Reshaping a minibinder against an AbiTii domain

The starting design is a 68-residue minibinder whose N-terminal loop and two helices lie against a bacterial AbiTii domain-containing protein. All structures and binding changes described here come from a computer model, and none was measured.

Target sequence: MPTEQLFRIKSQLSTKELTVSDGLLLTLRALRGHLPENRLLWLNRELLGYRPEDLEEFSPPEPKKNVFPRIVMLWSPARKQHEEEKLTSPRYRYLQGTWGKLNESGGITTVAAPQLLEKSIFCNIGLQQLEAQLQEMEDQEGSLFSMSHDLETGAEFYCFARELSRIAEAVRIKLCQFIDEAMQELG

Starting binder: MFRRLSFEQAMRLFKQQFKNIKKFFKREYKKAKNEEERRRALREAIKAYRQALQFMREYLRIYRRANQ

The predicted pose of the binder on its target:
């Protein structure tokens, strides 16, 4: 009976006997064949990561490139994009930090102005990878880490390691809520 | 793999942030067509500077606690 398995999974998540990624995997296995696949989509995305097509669902439509870019640049698109992301994307997946470029020898380099003002990025890695990274960061929770690299500019995004812990715990809570809803539906 | 920043690297990051905010402000101020745009550039620079200060202060608070 999936409800008995789900209850045990929730209990082990609540006491932290299970990692979040193991809880996601076990929940997926217990519910496959019992709920439609679209109901399992969130579990898959959190376990394995968000693909580019998944991000299209959450990102605002890109404006077409303007022949006269100064017009587009003067408007405040960061505020508009932020509001649209709040409405469509999982807020808990945004890392707070800053862009920088530290590994240039011999010269002064600058981060592009849009990146200078961008203080958050979407974290697309799955909980399996995220928890593996947290394990490697043990005893370094307060340190700053390079979390992303922009190949076009060579800039890196830096944030506190605790940002990953915050994502993992947010998913743990939401997974327990998801399990409760599933047990109620199946019960 | 995520790469940890040393204390020296973190200090360089903060210095880079402040320098880039100053460059951004100077550029936007020069491009401004009227007083409203100049005032907006100043407000954006002050906001960015406060956020950079807050980020640096948080790092230093954690660093001091971890190295006591």
């Amino acid at each position: 009976m999936p409800t008995e398995q789900l209850f045990r999974i929730k209990s082990q998540l609540s006491t932290k006997e299970l990692t979040v990624s193991d809880g996601l995997l076990l929940t997926l296995r217990a519910l496959r064949g019992h709920l439609p696949e679209n109901r399992l989509l969130w579990l898959n995305r959190e376990l394995l990561g968000y693909r580019p097509e998944d991000l299209e669902e959450f990102s605002p439509p890109e404006p077409k490139k303007n022949v006269f870019p100064r017009i587009v640049m003067l408007w405040s698109p960061a505020r508009k994009q932020h509001e649209e992301e709040k409405l469509t994307s999982p807020r808990y997946r945004y890392l707070q930090g800053t862009w920088g470029k530290l590994n240039e020898s011999g010269g002064i380099t600058t981060v592009a102005a849009p990146q200078l003002l961008e203080k958050s990025i979407f974290c697309n890695i799955g909980l399996q990878q995220l928890e593996a990274q947290l394990q490697e960061m043990e005893d370094q929770e307060g340190s700053l880490f390079s979390m992303s690299h922009d190949l076009e500019t060579g800039a890196e995004f830096y944030c506190f390691a605790r940002e990953l812990s915050r994502i993992a715990e947010a998913v743990r809570i939401k997974l327990c809520q998801f399990i409760d809803e599933a047990m109620q539906e199946l019960g | 793999m995520f790469r940890r920043l040393s204390f020296e690297q973190a200090m360089r990051l903060f210095k880079q942030q402040f320098k880039n905010i100053k460059k951004f402000f100077k550029r936007e101020y020069k491009k401004a067509k009227n007083e409203e745009e100049r005032r907006r550039a100043l407000r954006e620079a002050i906001k960015a500077y406060r956020q950079a200060l807050q980020f640096m202060r948080e790092y230093l608070r954690i660093y001091r606690r971890a190295n006591q």

In the binder's loop, F2 nestles among target residues including M137, F145 and M147, while R3 and L5 form backbone hydrogen bonds with target S146 and L144. The first helix runs past target Y158 and T98 toward L116 and L117. The second sets F55, Y59 and I62 around target F160, and its E58 forms a salt bridge with target R162. Each variant makes replacements in the binder, starting from the best design so far, and is compared with that design.

The first variant is F24S/F55L. F24 rests on target L117, and F55 covers target G97, T98, L144 and F160. The pair is predicted to weaken binding greatly, and the model cannot place the binder reliably. Losing both rings probably removes needed hydrophobic surface, though their separate effects are unknown.

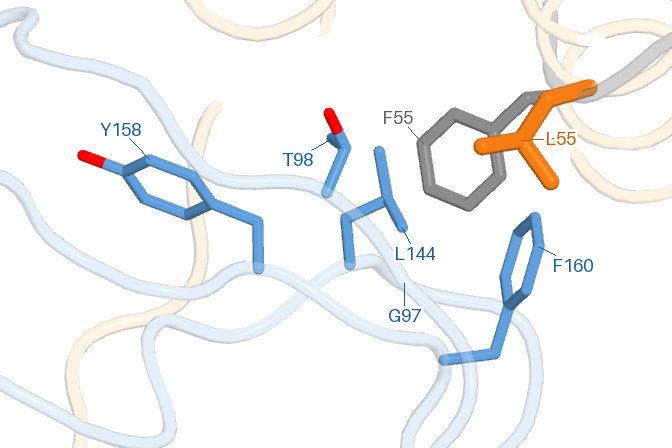
F55L overlaid on the earlier pose, with the old side chain gray, the new one orange and target G97, T98, L144, Y158 and F160 blue. These views use one predicted model apiece and draw its polar contacts as dashes; the discussion ignores those that don't recur across predictions.

R3L/Q9S/I62Q replaces an arginine paired with target E156, a glutamine grazing target L102 and an isoleucine against target G142 and F160. This variant is predicted to bind worse. L3 meets target L102 and I108, and its backbone bonds to L144 instead of S146, suggesting a shifted loop. Q62 also loses target F160, so either change could contribute.

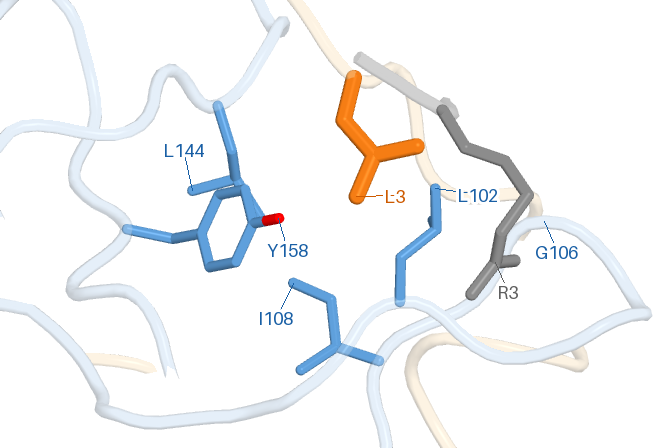
R3L near target L102, I108 and L144, with the old binder overlaid on the new pose.

E44V changes a second-helix glutamate that has no lasting target contact. Predicted binding stays about the same. The valine reaches target L117, apparently too small a gain to matter, and the replacement is not kept.

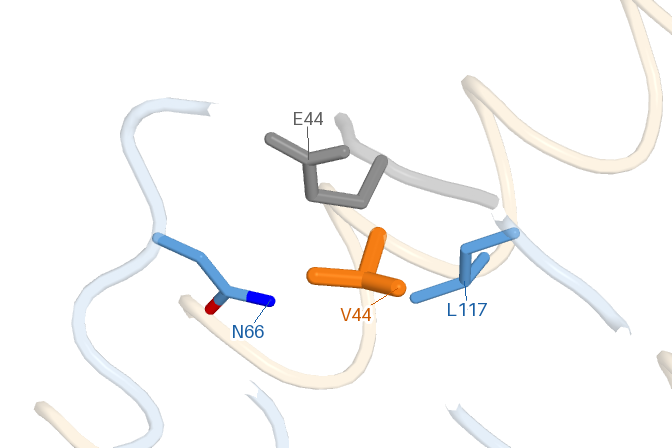
E44V with target N66 and L117.

In R3V/K23R/A48G, R3 is the partner of target E156, K23 brushes target T110, and A48 has no regular partner. The combination is expected to hurt. R23 settles against target T110, and V3 keeps the backbone bond to target S146 but loses the salt bridge. That loss may matter, as may glycine's tendency to loosen a helix.

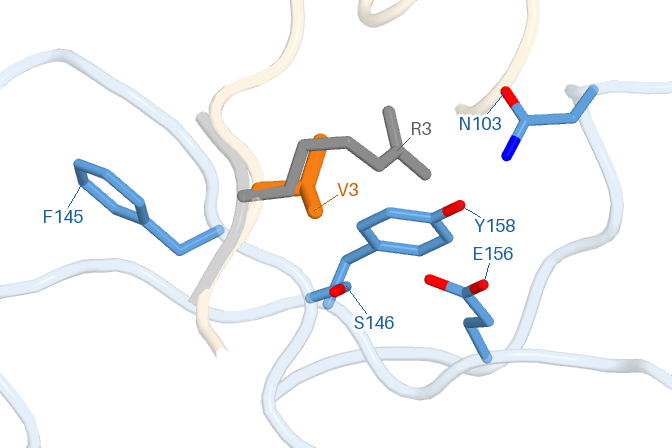
R3V beside target F145, S146 and E156.

N20H replaces a first-helix asparagine lying against target L116. The model finds this variant about as likely to bind. Histidine touches target I108 and L117 instead, in what looks like an even trade, so the starting design stays.

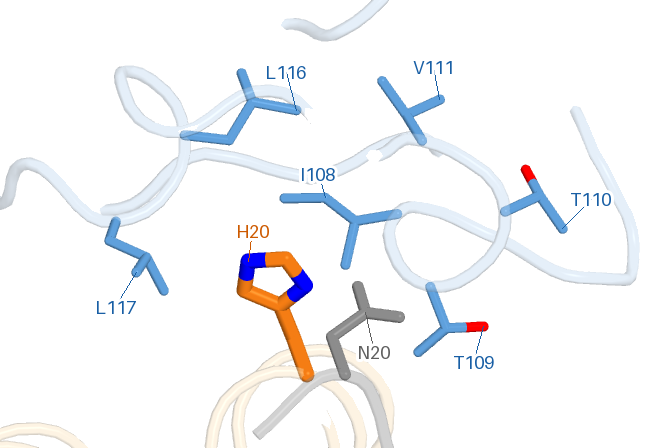
N20H among target I108, V111, L116 and L117.

R3N/R4L/R12A removes three arginines: R3 pairs with target E156, R4 lies along target Q140 and F145 and hydrogen bonds to S143, and R12 skims target L102. The complex is predicted to be strongly destabilized. N3 and L4 stay in contact, but the salt bridge and the S143 bond disappear, and binder F2 leaves target M137. A looser loop or the drop in positive charge could be responsible.

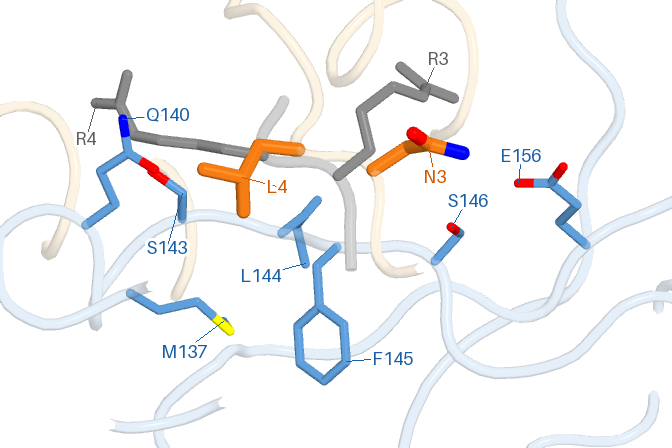
R3N and R4L with target Q140, S143, F145, S146 and E156.

Next comes F2Q/L13W/K31V. F2 occupies the hydrophobic patch around target F145, L13 sits on target T98 and Y158, and K31 makes no consistent contact. The variant is far less likely to bind, by the model, and has no dependable placement. A polar group in the patch or crowding at position 13 are both plausible causes.

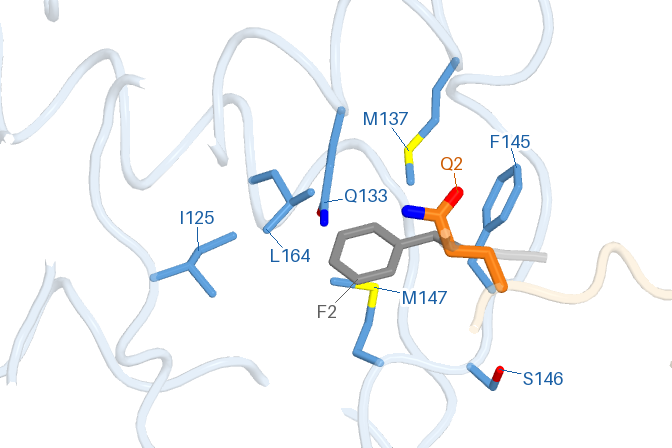
F2Q among target I125, Q133, M137, F145, M147 and L164.

Q17T/N20K/F55Y alters the glutamine hydrogen bonded to target T98, the asparagine on target L116 and the ring over target L144 and F160. Binding is predicted to weaken sharply, with no clear bound arrangement. Threonine may be too short to keep the bond, or the new charge or tyrosine hydroxyl may fit poorly.

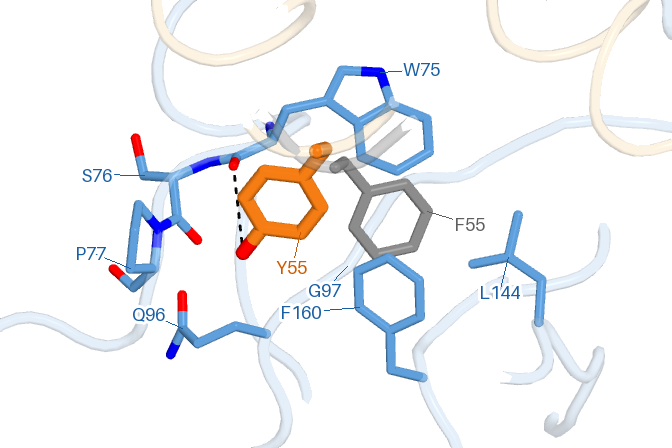
F55Y near target Q96, G97, L144 and F160.

F55W changes only the ring that covers target G97, T98, L144 and F160. It is predicted to bind much worse, again without a trustworthy pose. The site probably has no room for a larger ring. The leucine and tyrosine variants also fit a preference for phenylalanine, although both carried other replacements.

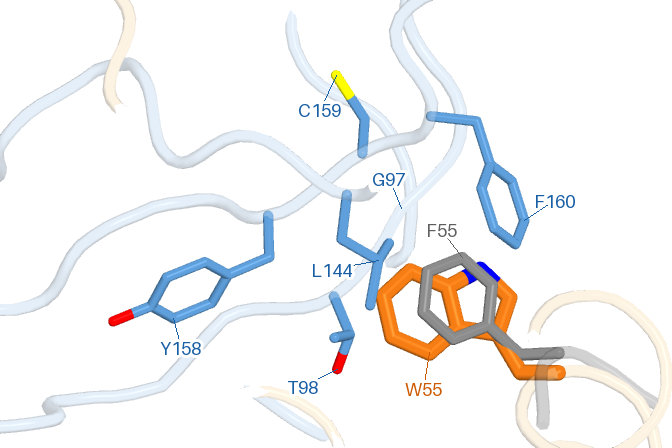
F55W with target G97, T98, L144 and F160.

A10S/R12Q changes residues in glancing contact with target L144 and L102, respectively. It is expected to make little difference and is set aside. Q12 hydrogen bonds to the backbone of target I108, while binder Q16 loses its bond to target K101, so gains and losses may cancel.

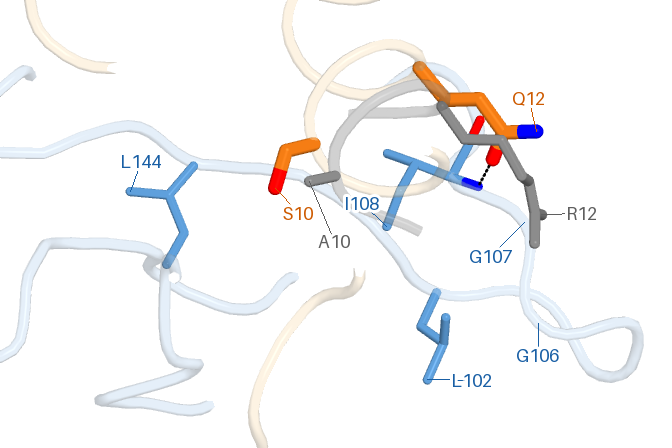
A10S and R12Q near target L102, I108 and L144.

R4P/N20S replaces the loop arginine on target Q140, S143 and F145, and the asparagine on target L116. The pair is predicted to strengthen binding and becomes the best design so far. P4 rests on target F145, and S20 keeps L116 while hydrogen bonding to the backbone of target V111. Proline may stiffen the loop, and the small serine may let the helix sit closer, but neither is tested alone. Binder R3 loses its bonds to target S146 and E156, so these appear dispensable here.

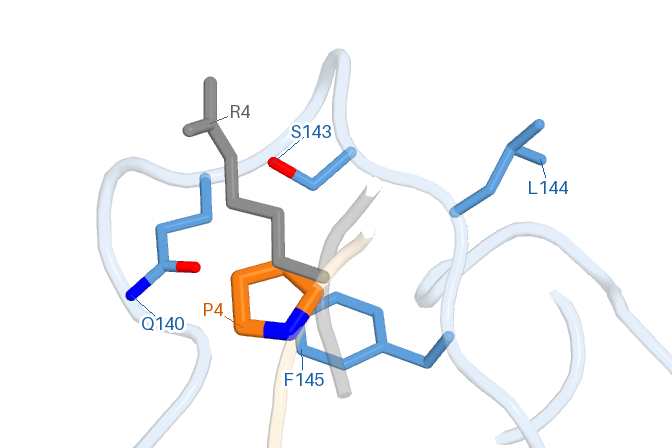
R4P beside target Q140, S143, L144 and F145.

On this new background, A10W replaces an alanine that just reaches target L144. It is expected to hurt badly, and the model settles on no convincing complex. Since serine was tolerated here, the likely problem is bulk in a narrow space.

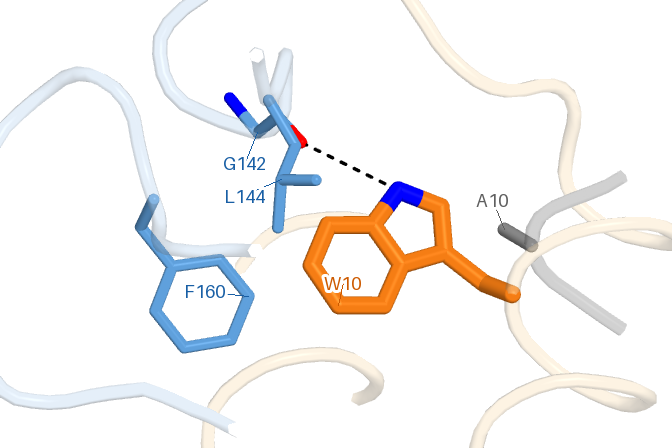
A10W with target G142, L144 and F160.

Q9E puts a charge on a side chain that lightly touches target L102. The variant is predicted to bind far worse. E9 leans more fully on L102 and binder R3 regains its bonds, but binder R12 and Q17 lose hydrogen bonds to the target backbone at N103 and W99. Repulsion from nearby target E104 is possible, though the contacts alone do not explain so large an effect.

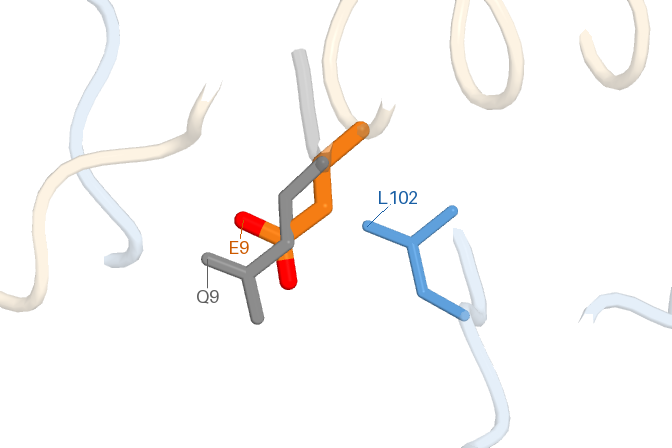
Q9E next to target L102.

F24W enlarges a first-helix ring that now contacts target A113, L116 and L117. The replacement is predicted to stabilize the complex and is carried forward. W24 lies on target L116 and L117, and the binder's distant loop gains hydrogen bonds to target Q133 and S146. The broader ring may cover the leucines better, although it gains no new partner.

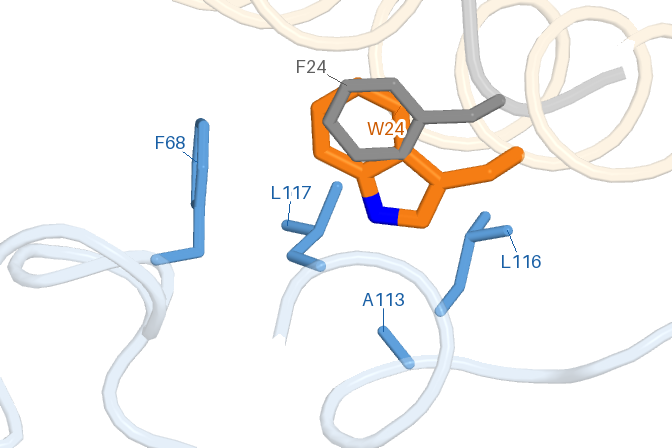
F24W with target F68, A113, L116 and L117.

E44V/Q51L/Q54E changes the second helix, where Q51 grazes target K119 and the other two have no persistent contact. This variant is predicted to bind better and is kept. V44 meets target A113 and P114, L51 lies against target L117 and K119, and E54 remains free. Together, V44 and L51 probably extend the hydrophobic surface beside W24. E44V alone was neutral earlier, so the gain may depend on its companions or the changed background.

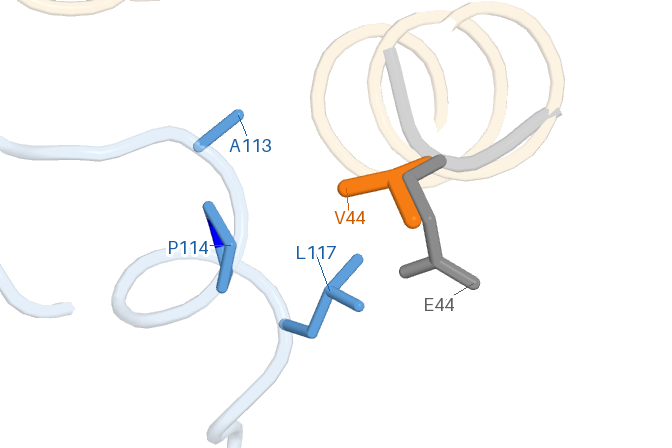
E44V near target A113, P114 and L117, with the old binder overlaid on the new pose.

The best design overall carries R4P/N20S/F24W/E44V/Q51L/Q54E. It has a confidently modelled interface and is predicted to bind far better than the start.

Final binder: MFRPLSFEQAMRLFKQQFKSIKKWFKREYKKAKNEEERRRALRVAIKAYRLALEFMREYLRIYRRANQ

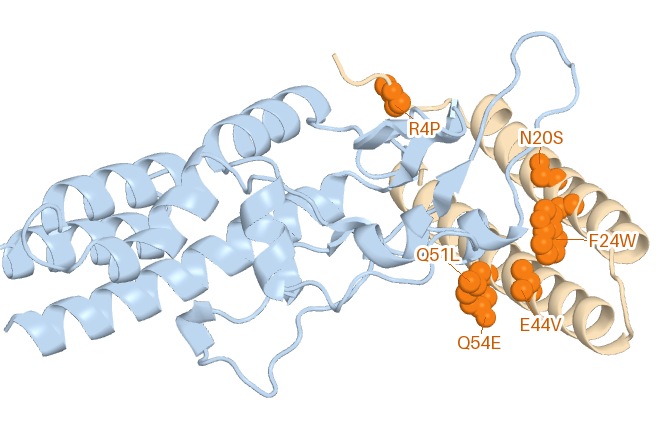
The final complex, with the target pale blue, the binder pale orange and the replaced side chains as orange spheres.

The predictions favor a binder that covers three hydrophobic areas of this target. Binder F2 and P4 sit around target F145, while L5, F14, F55 and Y59 gather around target L144. Binder W24, V44 and L51 cover the target stretch from A113 to K119, where a larger ring and added nonpolar side chains are welcome. Polar residues complete the interface: binder Q17 and the small S20 bond to the target backbone, Q9 and R12 engage target E104, and E58 pairs with target R162.

The predictions also favor keeping phenylalanine at binder position 55, a small residue at 10 and no negative charge at 9. Less certainly, because these replacements came in groups, they argue against polar residues at 2 and 24 and against stripping several arginines from the N-terminal region at once.